# Minibinder design review: a bacterial FAS1-like dehydratase domain-containing protein

The surface covered by the binder combined an exposed β-strand edge with a neighbouring, largely hydrophobic patch of helices and loops. It belonged to a bacterial FAS1-like dehydratase domain-containing protein.

Target sequence: MVDKSIIGREYPEFTFEVEKGKIREFARAIGDKNPLYYDEKAAKEAGFEGLAIPPSFPTVFAMAGGLMEVMLGDLKLDLAKILHGGQQYEYFKPIKPGDTVTGKVRIANAFEKSGKAGTMDFIVMETTYTNQNGEKVLVDTSTMIQRR

Starting 65-residue minibinder: RYKFKFDTMSPEVQELVDEAIEYLIKKGASPRKILAVQILIGIKRAEGMSIEETRKLVKEEIKDL

The predicted pose of the binder on its target:
């Protein structure tokens, strides 16, 4: 059962170093062959300061940092029972190789929905990312679902 | 400002997700791998990949577990 009192909880900050090798690895994992993710020369000719990131690349930021275990432990949730319900990345400034992004997550909403498969608990998380210059670069809104 | 969104909430995508989860559980895949495959499905569907193409991609991704 989701407890609405968790709305507004915050968790420790985490960092992610944006490296070209990680960009290439992610692009391969999603099967995207766009040369902007692999070939620095092509990316620079297209106007980027190095490899571009796939629009879905921020997916790796939160998974790298151990935050998931801290948050699930605090919320008493079992990762084995978690479904991914949705994701939105809102970009404010470019993210490029050489950047370090710092993420801070808060629980933005929590609610239940009932359907054919029973009651599902929805937890909406909002992570704000800042770069090494303290500039906001991304807001990540993520929805976790726990089936009962 | 630019937004990229994906989700797995449509019924046909949910069927693919359920199939993948069931297979991964039977193979003893880690919870993180199970979540990662769900995310992959959502990304490819948001990019316009058909459900059948997405199924083939997922099957190839998890065949060696």
């Amino acid at each position: 059962m989701v407890d609405k009192s968790i709305i507004g909880r915050e968790y420790p900050e985490f960092t992610f170093e944006v490296e070209k090798g990680k960009i290439r690895e992610f692009a391969r994992a999603i099967g995207d062959k766009n040369p902007l993710y692999y070939d620095e020369k092509a990316a620079k000719e297209a106007g980027f300061e190095g490899l571009a990131i796939p629009p879905s690349f921020p997916t790796v930021f939160a998974m790298a940092g151990g935050l998931m275990e801290v948050m699930l432990g605090d919320l008493k949730l079992d990762l084995a029972k978690i479904l991914h319900g949705g994701q939105q990345y809102e970009y404010f400034k470019p993210i490029k190789p050489g950047d370090t992004v710092t993420g801070k997550v808060r629980i933005a909403n929590a609610f239940e929905k009932s359907g054919k498969a029973g009651t599902m608990d929805f937890i909406v998380m909002e992570t704000t990312y800042t770069n090494q210059n303290g500039e906001k670069v991304l807001v990540d809104t993520s929805t976790m679902i726990q089936r009962r | 400002r630019y937004k990229f969104k994906f989700d797995t909430m449509s019924p046909e995508v949910q069927e693919l997700v359920d199939e993948a989860i069931e297979y991964l559980i039977k193979k003893g895949a880690s919870p993180r791998k199970i979540l990662a495959v769900q995310i992959l499905i959502g990304i490819k569907r948001a990019e316009g990949m058909s459900i059948e193409e997405t199924r083939k991609l997922v099957k190839e991704e998890i065949k060696d577990l």

The binder's strand paired with that edge through backbone hydrogen bonds from Tyr2, Phe4 and Phe6 to target Tyr91, Tyr89 and Gln87, respectively. Its second helix lay across the patch, while Asp18 in its first helix formed a salt bridge with target Arg147.

All structures and outcomes here reflect a computational model's reading of the interface, not laboratory measurements. Each mutant was made from, and compared with, the incumbent, meaning the best binder design up to that point.

## The second helix and the strand beside it

Changing arginine 32 to valine was predicted to impair binding. From the binder's second helix, Arg32 had formed a salt bridge with target Glu69 and a hydrogen bond to the backbone of target Met63. Valine merely rested against Met63, and losing the polar interactions probably explained the decline.

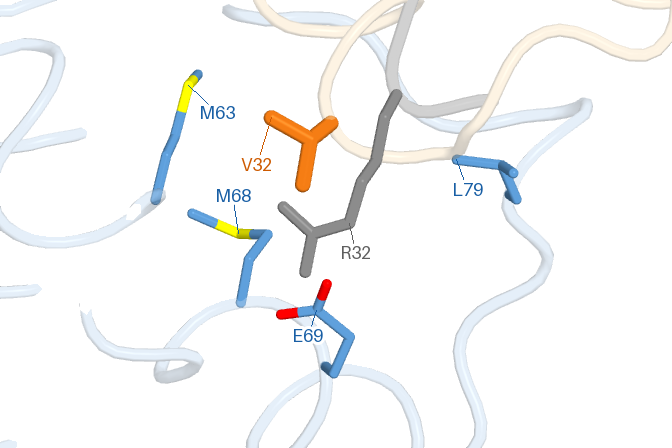
Arginine 32 to valine is shown with the old side chain gray, the new one orange, and target Met63, Met68, Glu69 and Leu79 blue. These views use one predicted model apiece and draw its polar contacts as dashes; some don't hold up in repeat predictions, and the text doesn't count them.

With lysine 3 to threonine and arginine 32 to glutamate, predicted affinity fell. Binder position 3 shifted its packing from target Glu90 to Gln88. Binder Glu32 touched target Leu79 but put a negative charge beside target Glu69. Replacing attraction with repulsion was a plausible cause, although the strand substitution could have contributed.

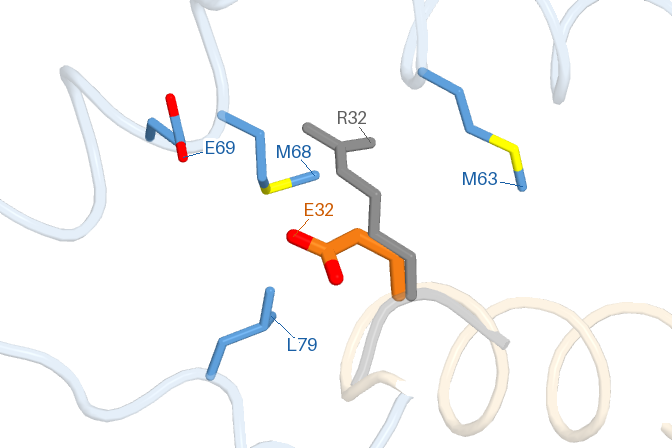
Arginine 32 to glutamate is shown near target Met63, Met68, Glu69 and Leu79.

Aspartate 18 to glutamate, paired with proline 31 to leucine, was expected to hurt. The longer acid kept the salt bridge to target Arg147. In the second helix, binder Pro31 had touched target Leu79 and Ala80, whereas leucine reached Met68, Glu69, Leu72 and Leu79. Packing also increased elsewhere, so the contacts did not explain the result.

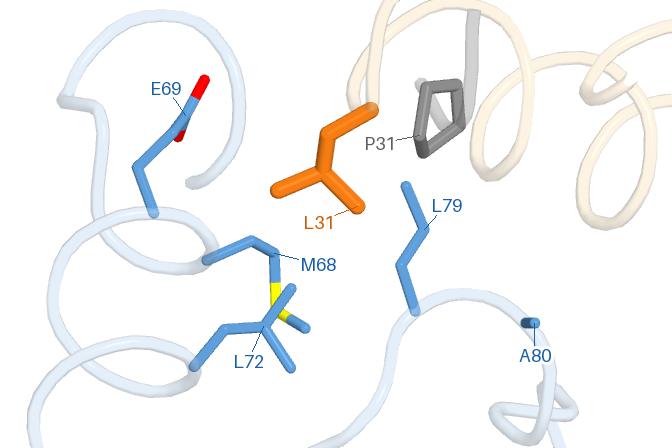
Proline 31 to leucine appears among target Met68, Glu69, Leu72, Leu79 and Ala80.

Proline 31 to isoleucine with isoleucine 39 to proline was predicted to destabilize the complex severely. The mutant could not be placed reliably on the target. Binder Ile39 had nestled against target Thr59 and His84, and proline, which lacks a backbone amide hydrogen, may have disrupted the helix there. Neither substitution was tested alone.

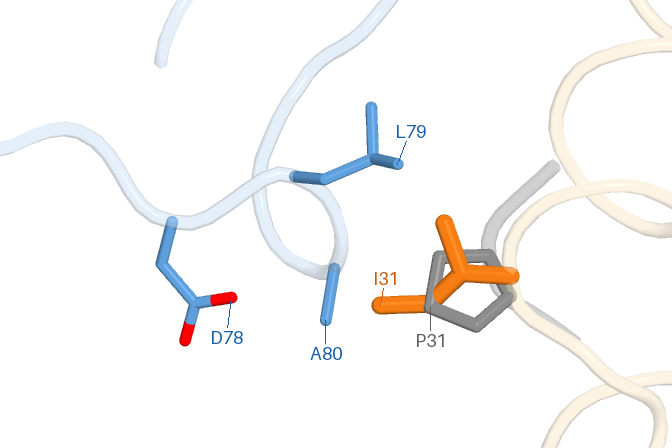
Proline 31 to isoleucine is overlaid on the earlier design's pose, beside target Asp78, Leu79 and Ala80.

Predicted affinity dropped with tyrosine 2 to leucine and phenylalanine 6 to leucine. The strand's backbone hydrogen bonds survived, but binder position 2 lost target Pro55 and position 6 lost target Tyr89. New packing by binder Arg1 and Phe4 apparently could not replace the reach of the aromatic rings. The starting design remained the incumbent.

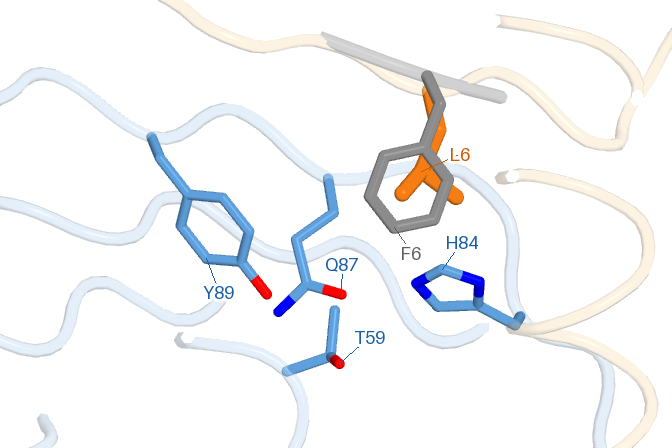
Phenylalanine 6 to leucine is drawn with target Thr59, His84, Gln87 and Tyr89.

Arginine 1 to serine with proline 31 to phenylalanine was predicted to improve binding, and both were carried forward. Binder Ser1 replaced the salt bridge to target Glu90 with a hydrogen bond and packing, while still touching Phe92. Binder Phe31 settled against target Met68, Leu72, Leu79 and Ile82. Unlike the earlier leucine, it reached Ile82 and did not pack against charged Glu69, which suggested a better hydrophobic fit, though its share of the gain was not isolated.

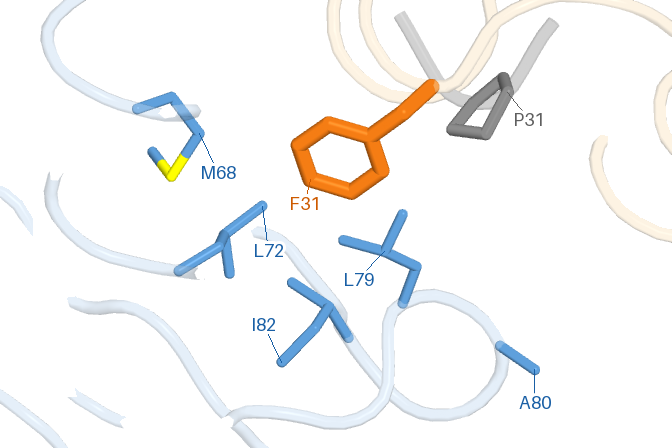
Proline 31 to phenylalanine appears among target Met68, Leu72, Leu79, Ala80 and Ile82.

## The strand, its adjoining loop and the third helix

Phenylalanine 4 to tyrosine and leucine 57 to phenylalanine together raised predicted affinity, giving a new incumbent. Binder Tyr4 kept the packing against target Pro55 and Ser56 and the backbone bond to Tyr89. In the third helix, binder Leu57 had made no persistent contact, but phenylalanine reached target Ile30 and Gly31. That added coverage was the more visible explanation, although either substitution might have mattered.

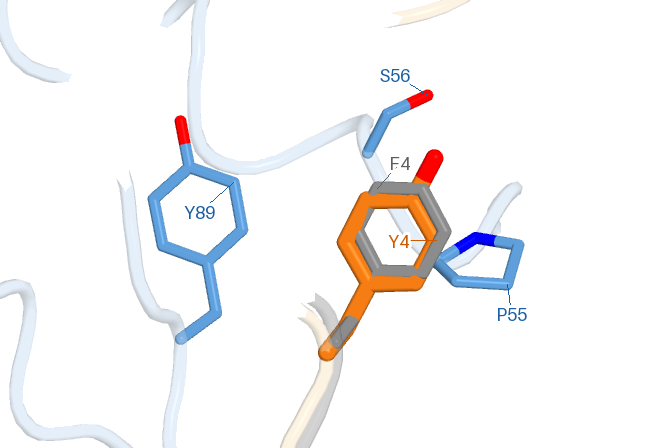
Phenylalanine 4 to tyrosine is shown beside target Pro55, Ser56 and Tyr89.

The mutant combining tyrosine 2 to valine and phenylalanine 6 to leucine was expected to hurt binding badly. Backbone pairing again held, but binder Val2 lost the packing against target Tyr91, and binder Leu6 lost that against target His84. The strand seemed to need side-chain coverage as well as hydrogen bonds.

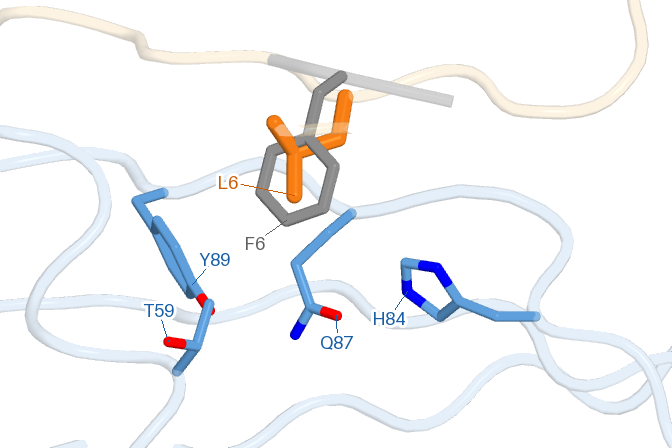
Phenylalanine 6 to leucine is viewed against target Thr59, His84, Gln87 and Tyr89.

On its own, aspartate 7 to glycine was predicted to stabilize the complex, and it was kept. Both residues at this loop position only grazed the target around Gly85 and Gly86. Binder Thr8 lost its hydrogen bond to the backbone of target His84, and binder Met9 left target Gly85 and Ile145. The contacts thus offered no explanation, but glycine's flexibility may have eased strain where the strand ended.

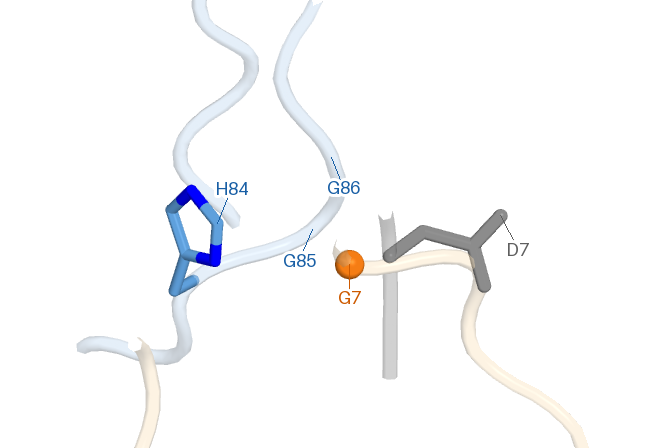
Aspartate 7 to glycine is shown alongside target His84, Gly85 and Gly86.

## Around the target's Leu83 and His84

Isoleucine 21 to tyrosine with glutamine 38 to methionine lowered predicted affinity. In the first helix, binder Ile21 had scarcely met the target, whereas tyrosine hydrogen-bonded to the backbone of target Leu79 and Ala80. In the second, binder Met38 still lay against target Leu83 but lost glutamine's hydrogen bonds to the backbone of Ile82 and His84. That loss may have outweighed the new bonds.

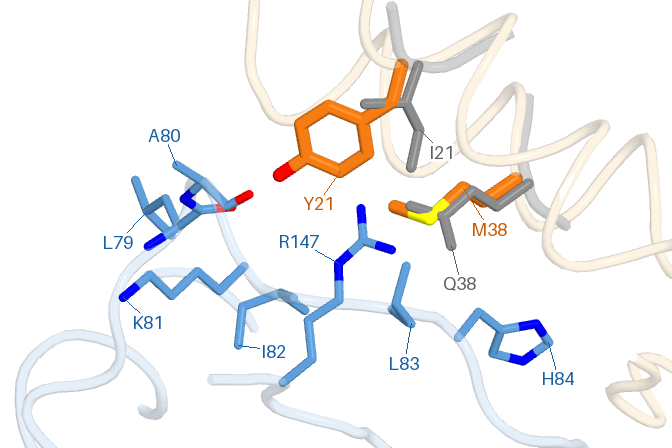
Isoleucine 21 to tyrosine and glutamine 38 to methionine appear with target Leu79 through His84 and Arg147.

When methionine 9 to threonine accompanied glutamine 38 to methionine, predicted affinity fell sharply. Binder position 9 lost its marginal contact with target His84. Binder Met38 packed along target Ile82 to His84, again without hydrogen bonds. Other contacts shifted both ways, with binder Phe31, Ile39 and Ile43 each losing some packing. The shared substitution implicated the glutamine's amide without proving its role.

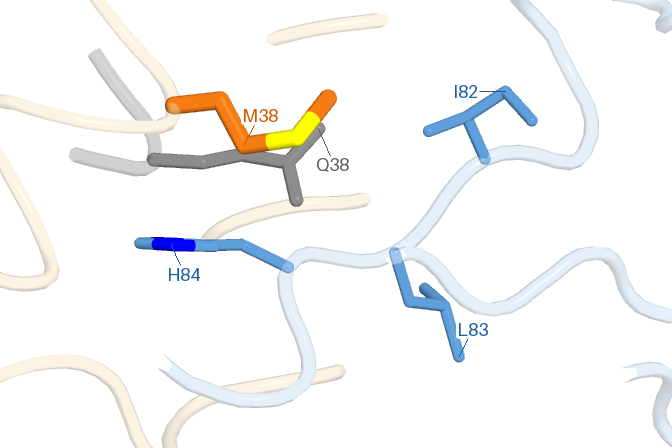
Glutamine 38 to methionine is drawn beside target Ile82, Leu83 and His84.

Glycine 7 to serine was predicted to impair binding. Serine added a hydrogen bond to the backbone of target Gly85, and binder Thr8 and Met9 regained their earlier contacts. Glycine had now outperformed both aspartate and serine despite a less engaged loop, so backbone freedom plausibly mattered more than those contacts.

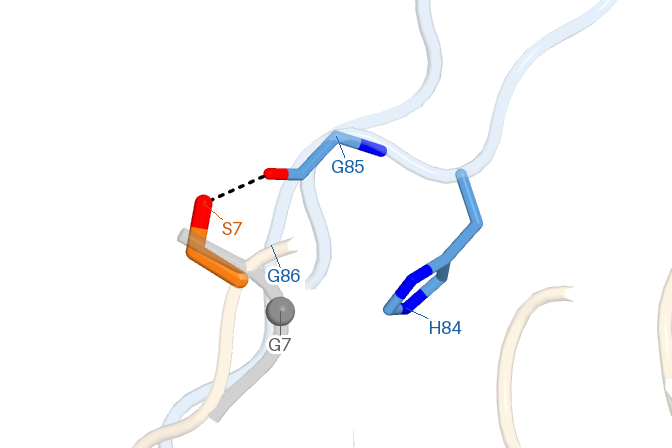
Glycine 7 to serine is shown next to target His84, Gly85 and Gly86.

Glutamine 14 to leucine plus isoleucine 25 to arginine was expected to help, and this mutant became the incumbent. Both first-helix positions had previously made little or no contact. Binder Leu14 now packed against target Leu83, while binder Arg25 lay against target Ala80 and hydrogen-bonded to its backbone. The hydrophobic pairing, the long hydrogen-bond donor or both could have supplied the gain.

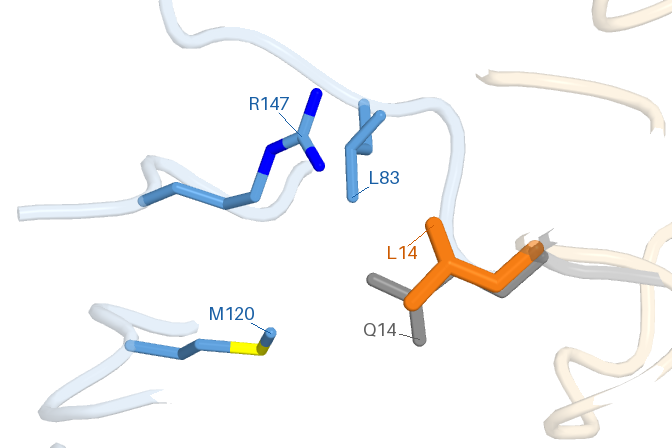
Glutamine 14 to leucine appears with target Leu83, Met120 and Arg147.

## The strand edge and the flanking helices

Serine 1 to glutamate with arginine 32 to asparagine was predicted to destabilize the complex. Binder Glu1 exchanged a hydrogen bond to target Glu90 for a close approach of like charges. Binder Asn32 only brushed target Met63 and Glu69, being shorter than arginine and uncharged. Both changes seemed poorly suited to these acidic surroundings.

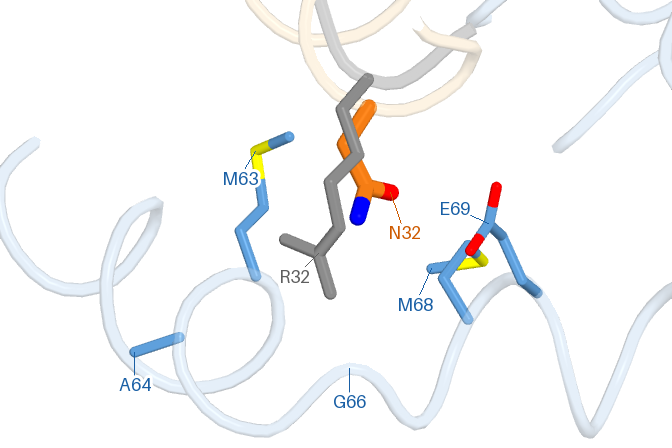
Arginine 32 to asparagine is shown near target Met63, Ala64, Gly66, Met68 and Glu69.

Glutamate 52 to aspartate and glutamate 61 to arginine left predicted affinity about level, and the incumbent stayed. In the binder's third helix, position 52 made no lasting contact either way. Binder Arg61 gained hydrogen bonds to the backbone of target Arg28 and Ala29, perhaps worth little in competition with water.

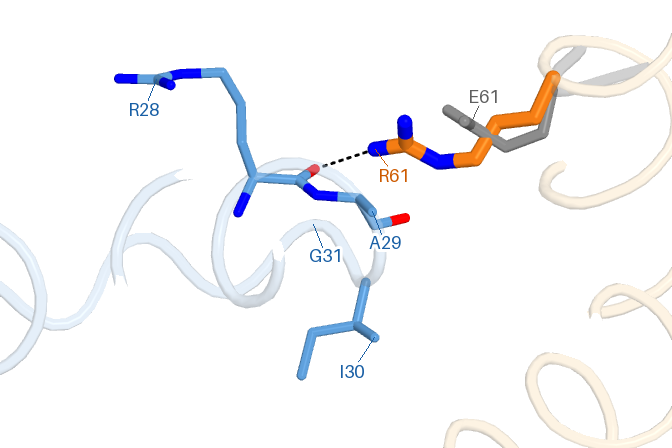
Glutamate 61 to arginine is drawn with target Arg28, Ala29, Ile30 and Gly31.

Combining tyrosine 2 to arginine with isoleucine 39 to threonine was expected to hurt. Binder Arg2 preserved the backbone bond and packing with target Tyr91. Binder Thr39 still touched target Thr59 and His84 and added a hydrogen bond to the latter. No lost contact accounted for the outcome, though more polar side chains may have been costlier to bury.

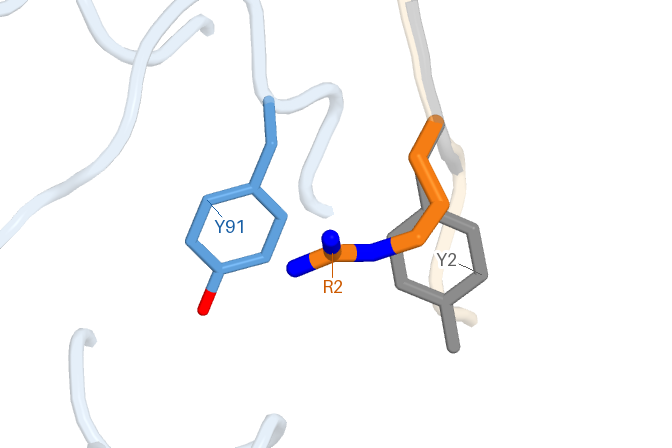
Tyrosine 2 to arginine is shown against target Tyr91.

With lysine 5 to arginine and alanine 20 to valine, predicted binding was essentially unchanged, and neither was retained. On the strand, binder Arg5 added a hydrogen bond to target Gln88, which lysine had already touched. Binder position 20, in the first helix, had no steady contact before or after.

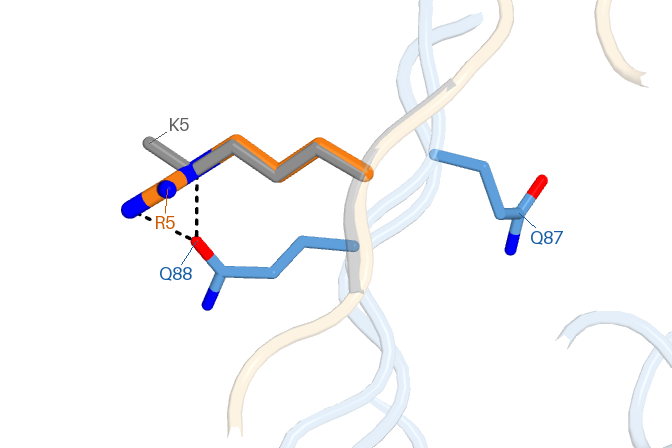
Lysine 5 to arginine appears beside target Gln87 and Gln88.

## The whole interface

The best design carried Ser1, Tyr4, Gly7, Leu14, Arg25, Phe31 and Phe57. It was predicted to bind far better than the starting design, and its interface was modelled with confidence.

Final sequence: SYKYKFGTMSPEVLELVDEAIEYLRKKGASFRKILAVQILIGIKRAEGMSIEETRKFVKEEIKDL

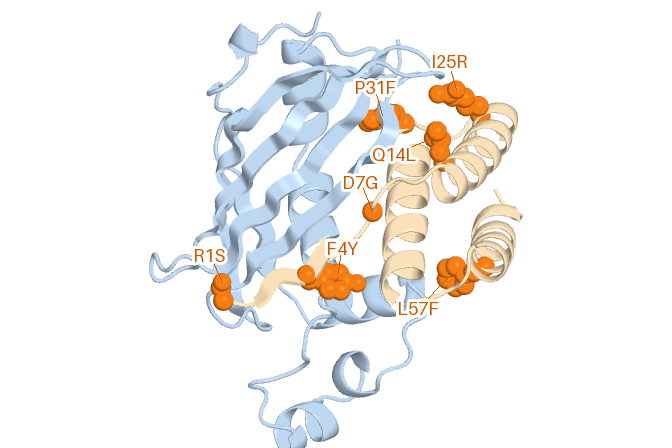
The final complex is shown with the target pale blue, the binder pale orange, and side chains that differ from the start as orange spheres.

The predictions favored a binder strand paired with target Gln87 to Tyr91, bearing aromatics at positions 2, 4 and 6 and followed by glycine at 7. In the binder's second helix they favored Phe31 against the hydrophobic patch, Arg32 reaching target Glu69, Gln38 bonding to the target backbone and a nonpolar Ile39. Binder Leu14, Arg25 and Phe57 extended coverage to target Leu83, Ala80 and Ile30, respectively. Only the preferences at positions 7 and 32 were tested by single substitutions, so the others remained less certain.

The predictions disfavored mutants that put acids beside target Glu69 or Glu90, traded the strand's rings for smaller aliphatic groups, removed the amide at binder position 38 or placed proline within the second helix. Extra hydrogen bonds alone were a poor guide to predicted affinity.